Biochemist: The target is emfourin, a protealysin inhibitor from Microbacterium. What is the site like?

Structural biologist: It spans a glycine-rich loop, a neighbouring loop, and parts of the strands and helices beside them.

Biochemist: The target sequence is: MSTWMDHTQPDEISVVVTRTGGIAGIRRAWRAVPGPEQASEFAALVERCPWDDPPRADEAGADRFMWVIAANLPGSARQAELPESGATGAWRSLIDAVRAWASEHRELTGRKGDASSSD

The starting design, a 77-residue minibinder, is: NKLISKREIYYILLRAVKKLGYDVKKFRRVFRKFKKRNKKIKYFDEQDLAEVLYDYAKDNMRVAKRLFKEALKYFNQ

Here is the predicted structure of the unmutated complex.
């Protein structure tokens, strides 16, 4: 065993937002792994979300989007699933920030260098 | 897997709205909100057409689906 958590990624934050459902039924994911200059901004966005009481699914049909949000922070891992109608307020701010980050770092949206490095 | 620009979404959807005789002024108002929400996002797919149309049609999913089907014709050109 290592004498400490040296092989872990301390201080790293990552947030994955997955959109499913909708008319086309296409699943798409955005991933943000902000560097040190943006880490506190993303941590604040994550912290503002009500992870312990996410918005409840309404009678949303299969025609509307569903969102799955997974956030990993130092010492914390959180996940929530919310309907499109609940993607408001703090949730919306987080979703938009992750999608914007992923858009600016195009190569991170699942092509070359696939982080799914199989073992 | 085709990705398109925000401008391409606008013209694809505008064409569908006009072709099917729906309210263009309403569409432009809805699209302005989509632009604001997606200010920093540069690349989109056909599912993003649906995002705009959900706002456009509100509770009328039949209208949303009709517009989406028409828009897909132009998306695939």
């Amino acid at each position: 065993m290592s004498t400490w958590m040296d092989h872990t990624q301390p201080d790293e934050i990552s947030v994955v937002v997955t959109r499913t459902g909708g008319i086309a039924g296409i699943r798409r994911a955005w991933r943000a792994v902000p560097g040190p200059e943006q880490a506190s901004e993303f941590a604040a966005l994550v912290e503002r979300c009500p992870w312990d009481d996410p918005p409840r699914a309404d009678e949303a049909g299969a025609d509307r989007f569903m969102w799955v949000i997974a956030a990993n922070l130092p010492g914390s891992a959180r996940q929530a699933e919310l309907p499109e109608s609940g993607a408001t307020g703090a949730w919306r701010s987080l979703i938009d920030a992750v999608r914007a980050w992923a858009s600016e770092h195009r190569e991170l949206t699942g092509r070359k260098g696939d982080a799914s490095s199989s073992d | 897997n085709k990705l398109i620009s925000k401008r391409e979404i606008y013209y694809i959807l505008l064409r569908a709205v006009k072709k099917l005789g729906y309210d263009v002024k309403k569409f432009r108002r809805v699209f302005r909100k989509f632009k604001k929400r997606n200010k920093k996002i540069k690349y989109f797919d056909e599912q993003d057409l649906a995002e705009v149309l959900y706002d456009y049609a509100k509770d009328n999913m039949r209208v949303a689906k009709r517009l989406f089907k028409e828009a897909l014709k132009y998306f695939n050109q």

How are changes to the binder judged?

Structural biologist: Each design is compared with its parent, the best so far. All structures and binding changes are computed, reflecting a model's assessment of each interface rather than any measurement.

Biochemist: What does I41M do, in a binder loop?

Structural biologist: The starting design has no reliable pose, so I41 has no contacts to assign. Predicted affinity is about the same, and swapping one hydrophobic side chain for another leaves the pose uncertain.

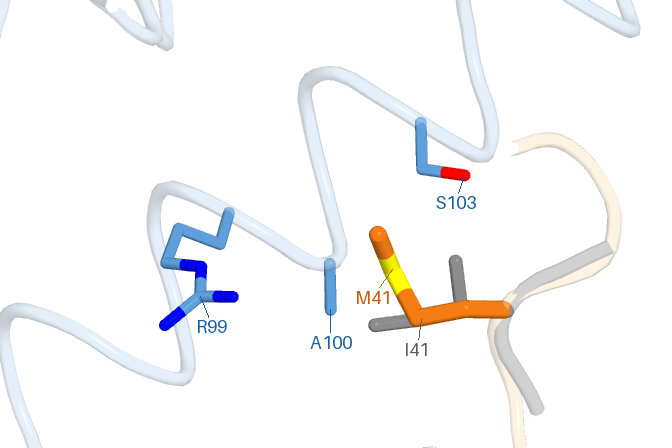
I41M near target R99, A100 and S103, with the old side chain gray, the new one orange and target residues blue. Only one of the repeated predictions is pictured each time, with dashes for its possible hydrogen bonds; the text counts only contacts that most of the models share.

Biochemist: And R37S, in the binder's second helix?

Structural biologist: R37 likewise has no known partner. The design ranks worse and still lacks a settled pose, so contacts offer no explanation.

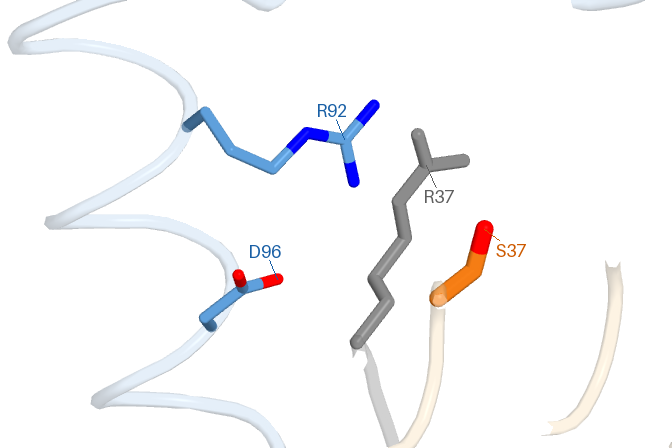
R37S with target R92 and D96.

Biochemist: What about A64S, in the fourth helix, also without known contacts?

Structural biologist: Predicted affinity hardly moves. The added hydroxyl leaves the binder's placement unresolved.

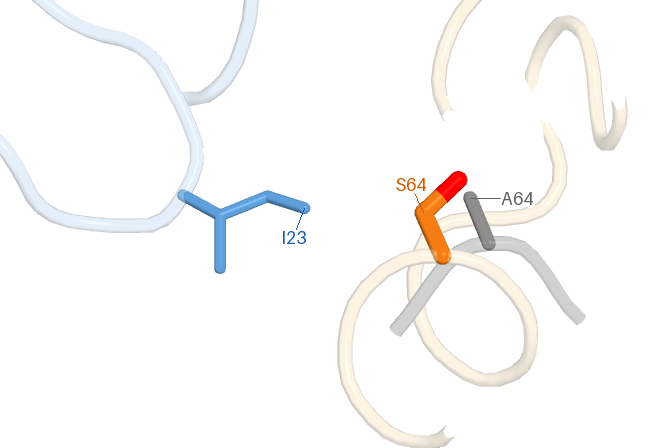
A64S with target I23.

Biochemist: Suppose D45S in the loop, E51R in the third helix and A64G come together, none with an established partner?

Structural biologist: That is expected to hurt. The design loses two acids and puts a flexible glycine in a helix, but no dependable pose emerges and no single change can be blamed.

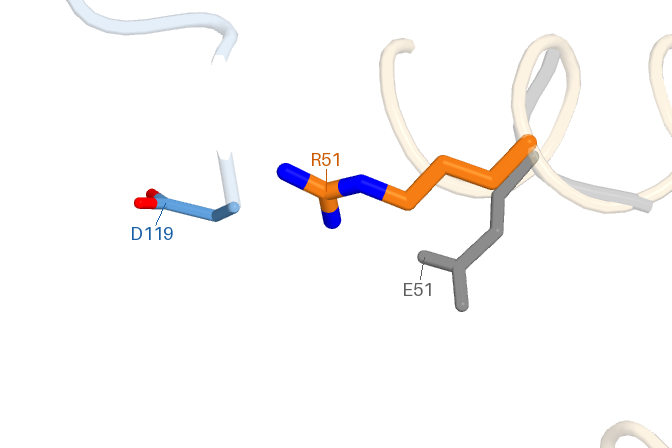
E51R with target D119.

Biochemist: How about E46Q and E51K in the third helix, with K65A in the fourth?

Structural biologist: Their original contacts are unknown too. Predicted affinity falls, and with the placement still uncertain, the cause is unclear.

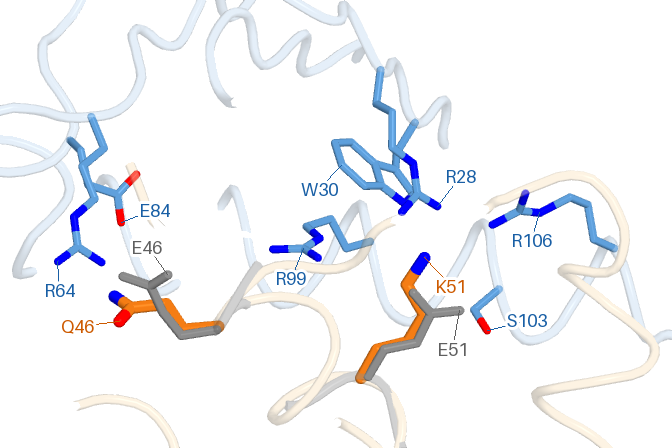
E51K and E46Q with target residues including R28, R64, E84 and R99.

Biochemist: And I41F with K65R and F68I, both in the fourth helix?

Structural biologist: Again there are no starting contacts to go on. The combination ranks worse and finds no convincing pose, so the starting design remains the parent.

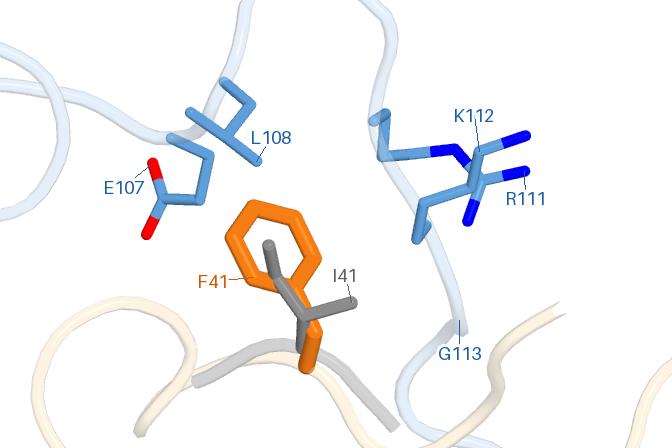
I41F with target E107, L108 and R111.

Biochemist: What does Y43D do, in the loop, where the tyrosine has no assigned partner?

Structural biologist: Predicted affinity increases, and this becomes the parent. A credible pose appears, with D43 forming salt bridges to target R28 and R106. A carboxylate can balance those positive charges as tyrosine cannot, which probably anchors the loop.

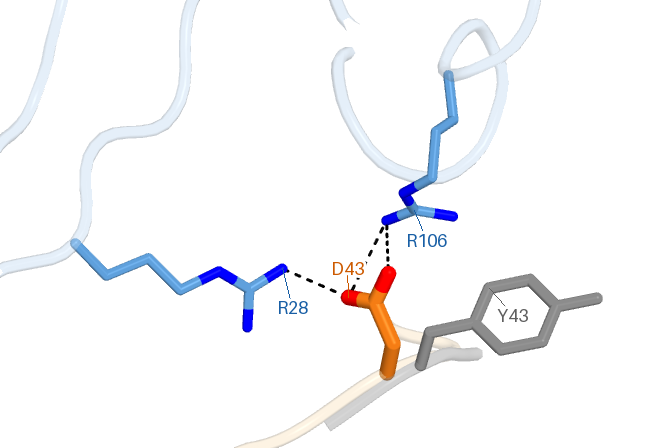
Y43D with target R28 and R106.

Biochemist: In that pose, binder I41 rests against target R99. What about I41K?

Structural biologist: Predicted affinity falls sharply, and the pose is no longer reliable. Lysine brings positive charge toward an arginine, so repulsion is a plausible cause.

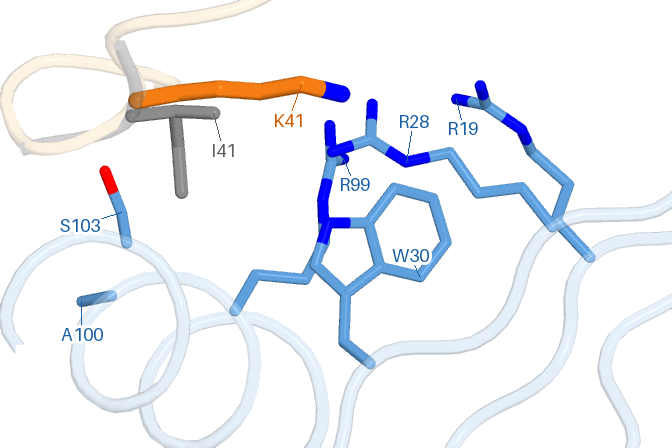
I41K overlaid on the parent's pose, with target residues including R99, A100 and S103.

Biochemist: Binder N1 makes no consistent contact with the target. Does N1S matter?

Structural biologist: The design ranks about level with the parent, which stays. S1 only grazes target I26, apparently too little to count.

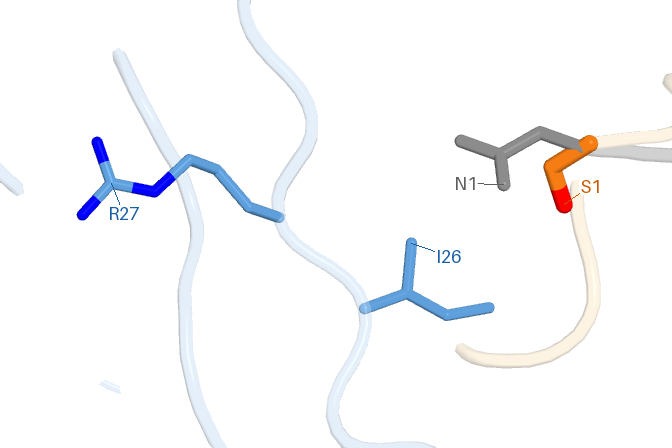
N1S with target I26 and R27.

Biochemist: What happens with D43Q, where the aspartate pairs with target R28 and R106?

Structural biologist: It is expected to be a much weaker binder, and its placement becomes uncertain. Glutamine can hydrogen-bond but has no charge. Since tyrosine gives no settled pose either, the negative charge is probably what counts.

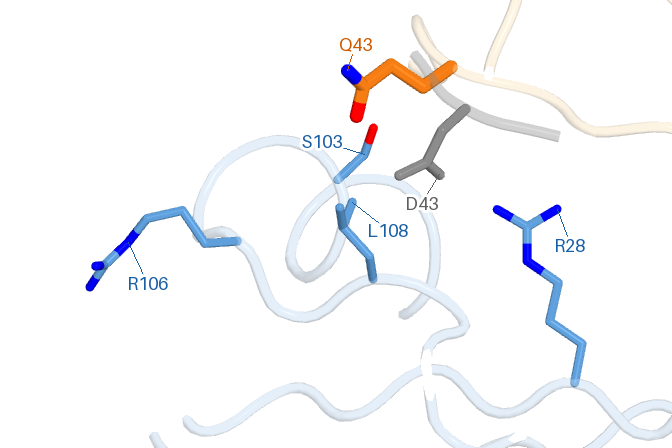
D43Q with target R28, S103 and R106.

Biochemist: Take I41T, Q47M and K65S together. What do the old residues touch?

Structural biologist: I41 lies against target R99. Q47, in the third helix, packs against target R19, A24, I26 and F65 and hydrogen-bonds to the A24 backbone. K65 contacts target I23 and forms a salt bridge with D63.

The design ranks worse and sits differently. T41 merely brushes target S103, R106 and E107, while M47 lies against I26 and R28, with a backbone hydrogen bond to R28. S65 keeps I23 but loses the salt bridge. The lost polar contacts may matter, though the changes cannot be separated.

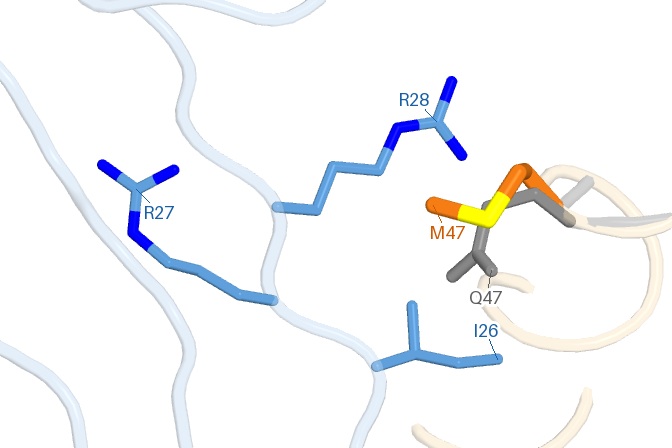
Q47M with target I26, R27 and R28.

Biochemist: Binder D45 forms a salt bridge with target R19. How does D45S fare on its own?

Structural biologist: Predicted affinity decreases steeply, and no trustworthy pose remains. Serine is shorter and neutral, so it presumably cannot hold the arginine.

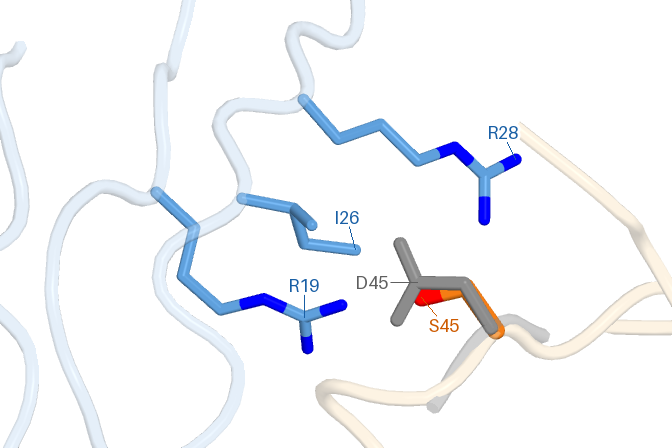
D45S overlaid on the parent's pose, with target R19, I26 and R28.

Biochemist: Near the binder's N-terminus, L3 just brushes target R28. What about L3H?

Structural biologist: It is expected to hurt. H3 touches R28 just as lightly, and elsewhere binder E51 is no longer close to the like-charged target E84. Neither explains the decline.

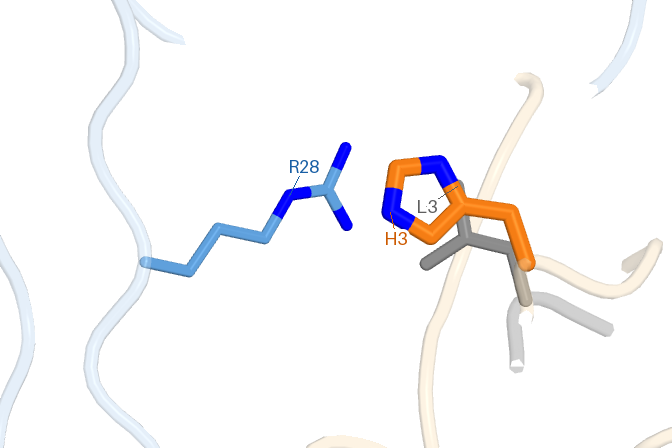
L3H with target R28.

Biochemist: In the parent, E51 packs against target F65 and sits near that E84. What does E51I do?

Structural biologist: Predicted affinity falls. I51 contacts target R19 and F65, and binder M61 gains contact with I23, but binder K40 loses target A100 and Q47 loses its packing against A24. Removing the charge conflict is apparently not enough, and a short, branched side chain may fit poorly here.

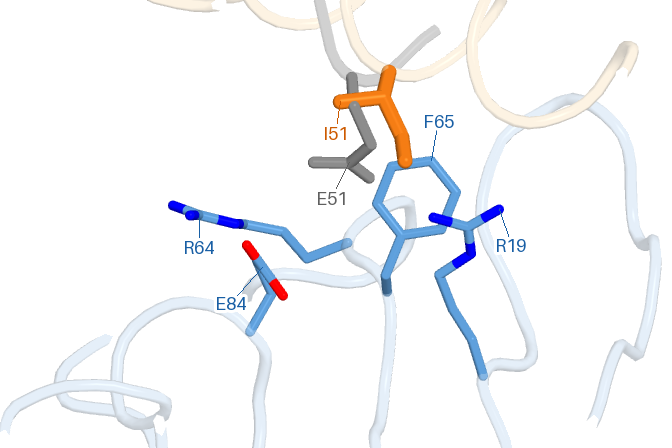
E51I with target R19, R64, F65 and E84.

Biochemist: Binder F68 covers target I23 and A24. And F68V?

Structural biologist: It ranks worse. V68 reaches only I23, and binder K65 loses its salt bridge to target D63. The large ring probably covers this hydrophobic stretch of loop more fully than valine can.

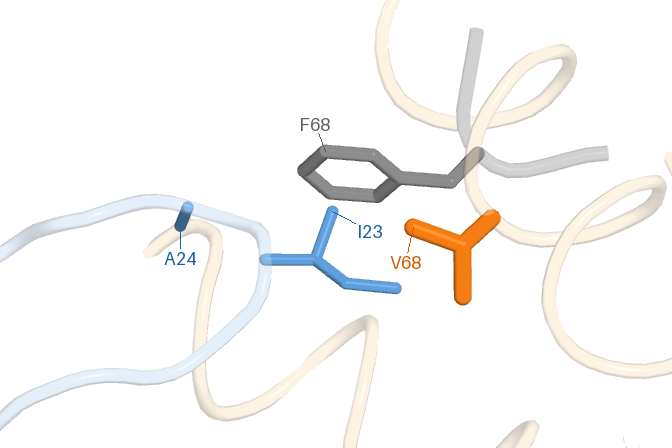
F68V with target I23 and A24.

Biochemist: In the third helix, Y54 packs against target I23, D63 and R64 and hydrogen-bonds to the D63 backbone. What about Y54R?

Structural biologist: Predicted affinity is essentially unchanged, so the parent stays. R54 keeps the hydrogen bond and the packing against D63 and R64, but loses I23 and puts positive charge beside R64. Meanwhile binder M61 picks up I23, and D43 hydrogen-bonds to target S103. Gains and losses may cancel.

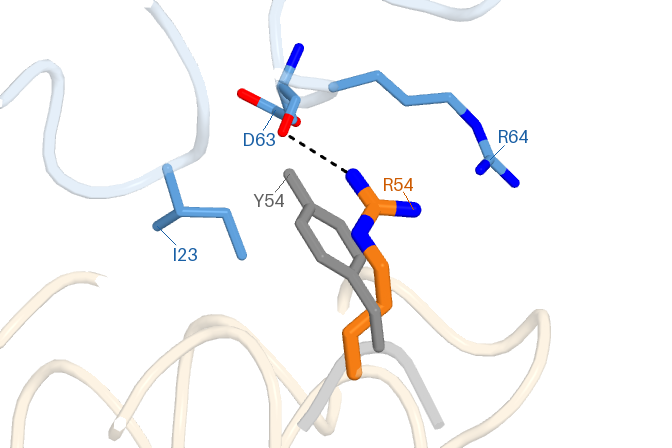
Y54R with target I23, D63 and R64.

Biochemist: Back at the salt bridge between binder D45 and target R19, what does D45N do?

Structural biologist: It ranks far worse, with no dependable pose. Asparagine keeps nearly the same shape without the charge, so together with serine it points to charge as the requirement.

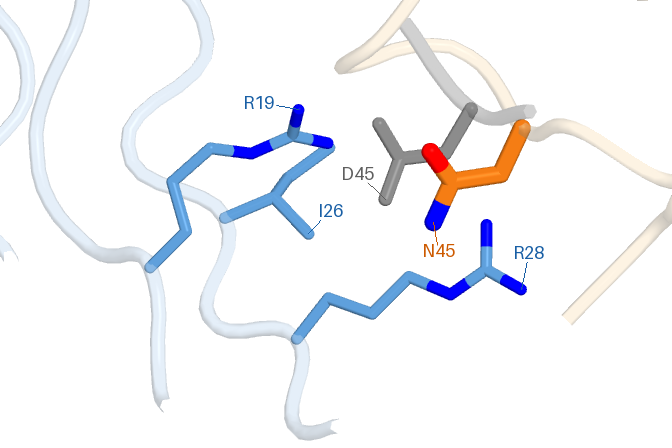
D45N with target R19, I26 and R28.

Biochemist: And E51W, replacing the glutamate that lies against target F65 and near E84?

Structural biologist: Predicted affinity rises greatly, making this the parent. W51 packs against target F65, W67, E84 and R99 and hydrogen-bonds to E84, while binder N38 gains a hydrogen bond to R99. The broad indole ring probably suits the aromatic patch, and its NH can turn E84 from a repelling neighbour into a partner. Isoleucine offers neither feature.

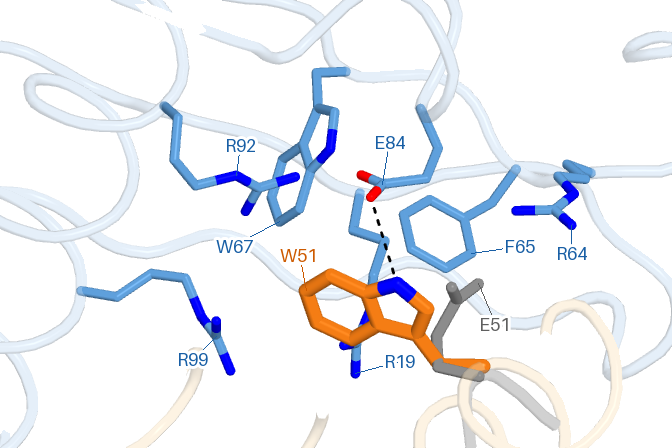
E51W with target residues including F65, W67, E84 and R99.

Biochemist: What about N38E, I41M and E46A together? N38, in the second helix, hydrogen-bonds to target R99, I41 packs against R99, and E46 lies against target I26.

Structural biologist: This is expected to be a stronger binder, and it is kept. E38 forms a salt bridge with R99, M41 contacts both R99 and S103, and A46 only skims A24 and I26. Binder W51 no longer packs against R99. The new charge pair is a plausible contributor, but no change is isolated in this parent.

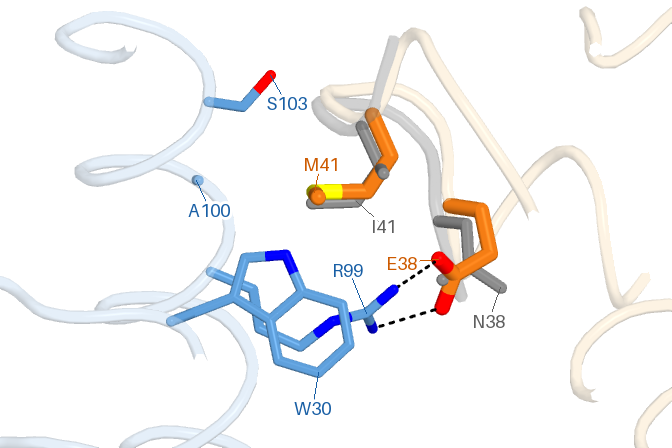
I41M and N38E with target W30, R99, A100 and S103.

Biochemist: Which design is best overall?

Structural biologist: That one, carrying N38E, I41M, Y43D, E46A and E51W. It ranks far better than the start and has a confidently predicted interface, though whether it really binds is unknown.

Its sequence is: NKLISKREIYYILLRAVKKLGYDVKKFRRVFRKFKKREKKMKDFDAQDLAWVLYDYAKDNMRVAKRLFKEALKYFNQ

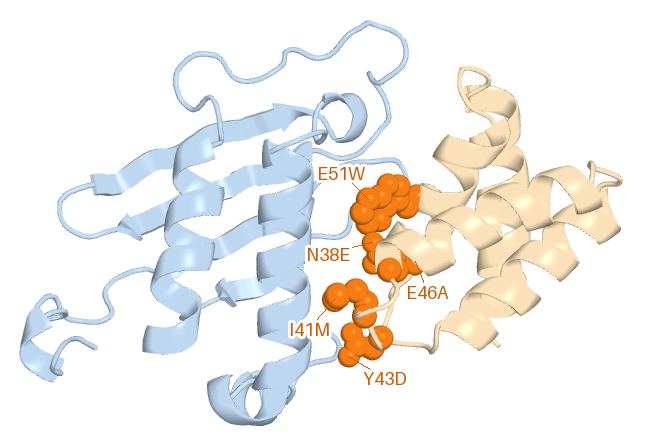
The final complex, with the target pale blue, the binder pale orange and side chains that differ from the start as orange spheres.

Biochemist: So what does this target want from a binder?

Structural biologist: The predictions favor acids facing its arginines. The clearest cases are binder D43, against target R28 and R106, and binder D45, against target R19. In the final model, binder E38, D48 and D55 also pair with target R99, R19 and R64 respectively, though none is tested alone.

They also favor large aromatic side chains on the hydrophobic patches: tryptophan at binder position 51, covering target F65 and W67 while hydrogen-bonding to E84, and phenylalanine at 68, over target I23 and A24. Binder position 41 suits an uncharged side chain such as isoleucine or methionine beside target R99. Binder Q47 and K65 add polar contacts to the target's loops, on less direct evidence, while position 54 accepts either tyrosine or arginine.

The predictions argue against neutral residues at binder positions 43 and 45, lysine at 41, histidine at 3, and smaller, branched side chains at 51 and 68.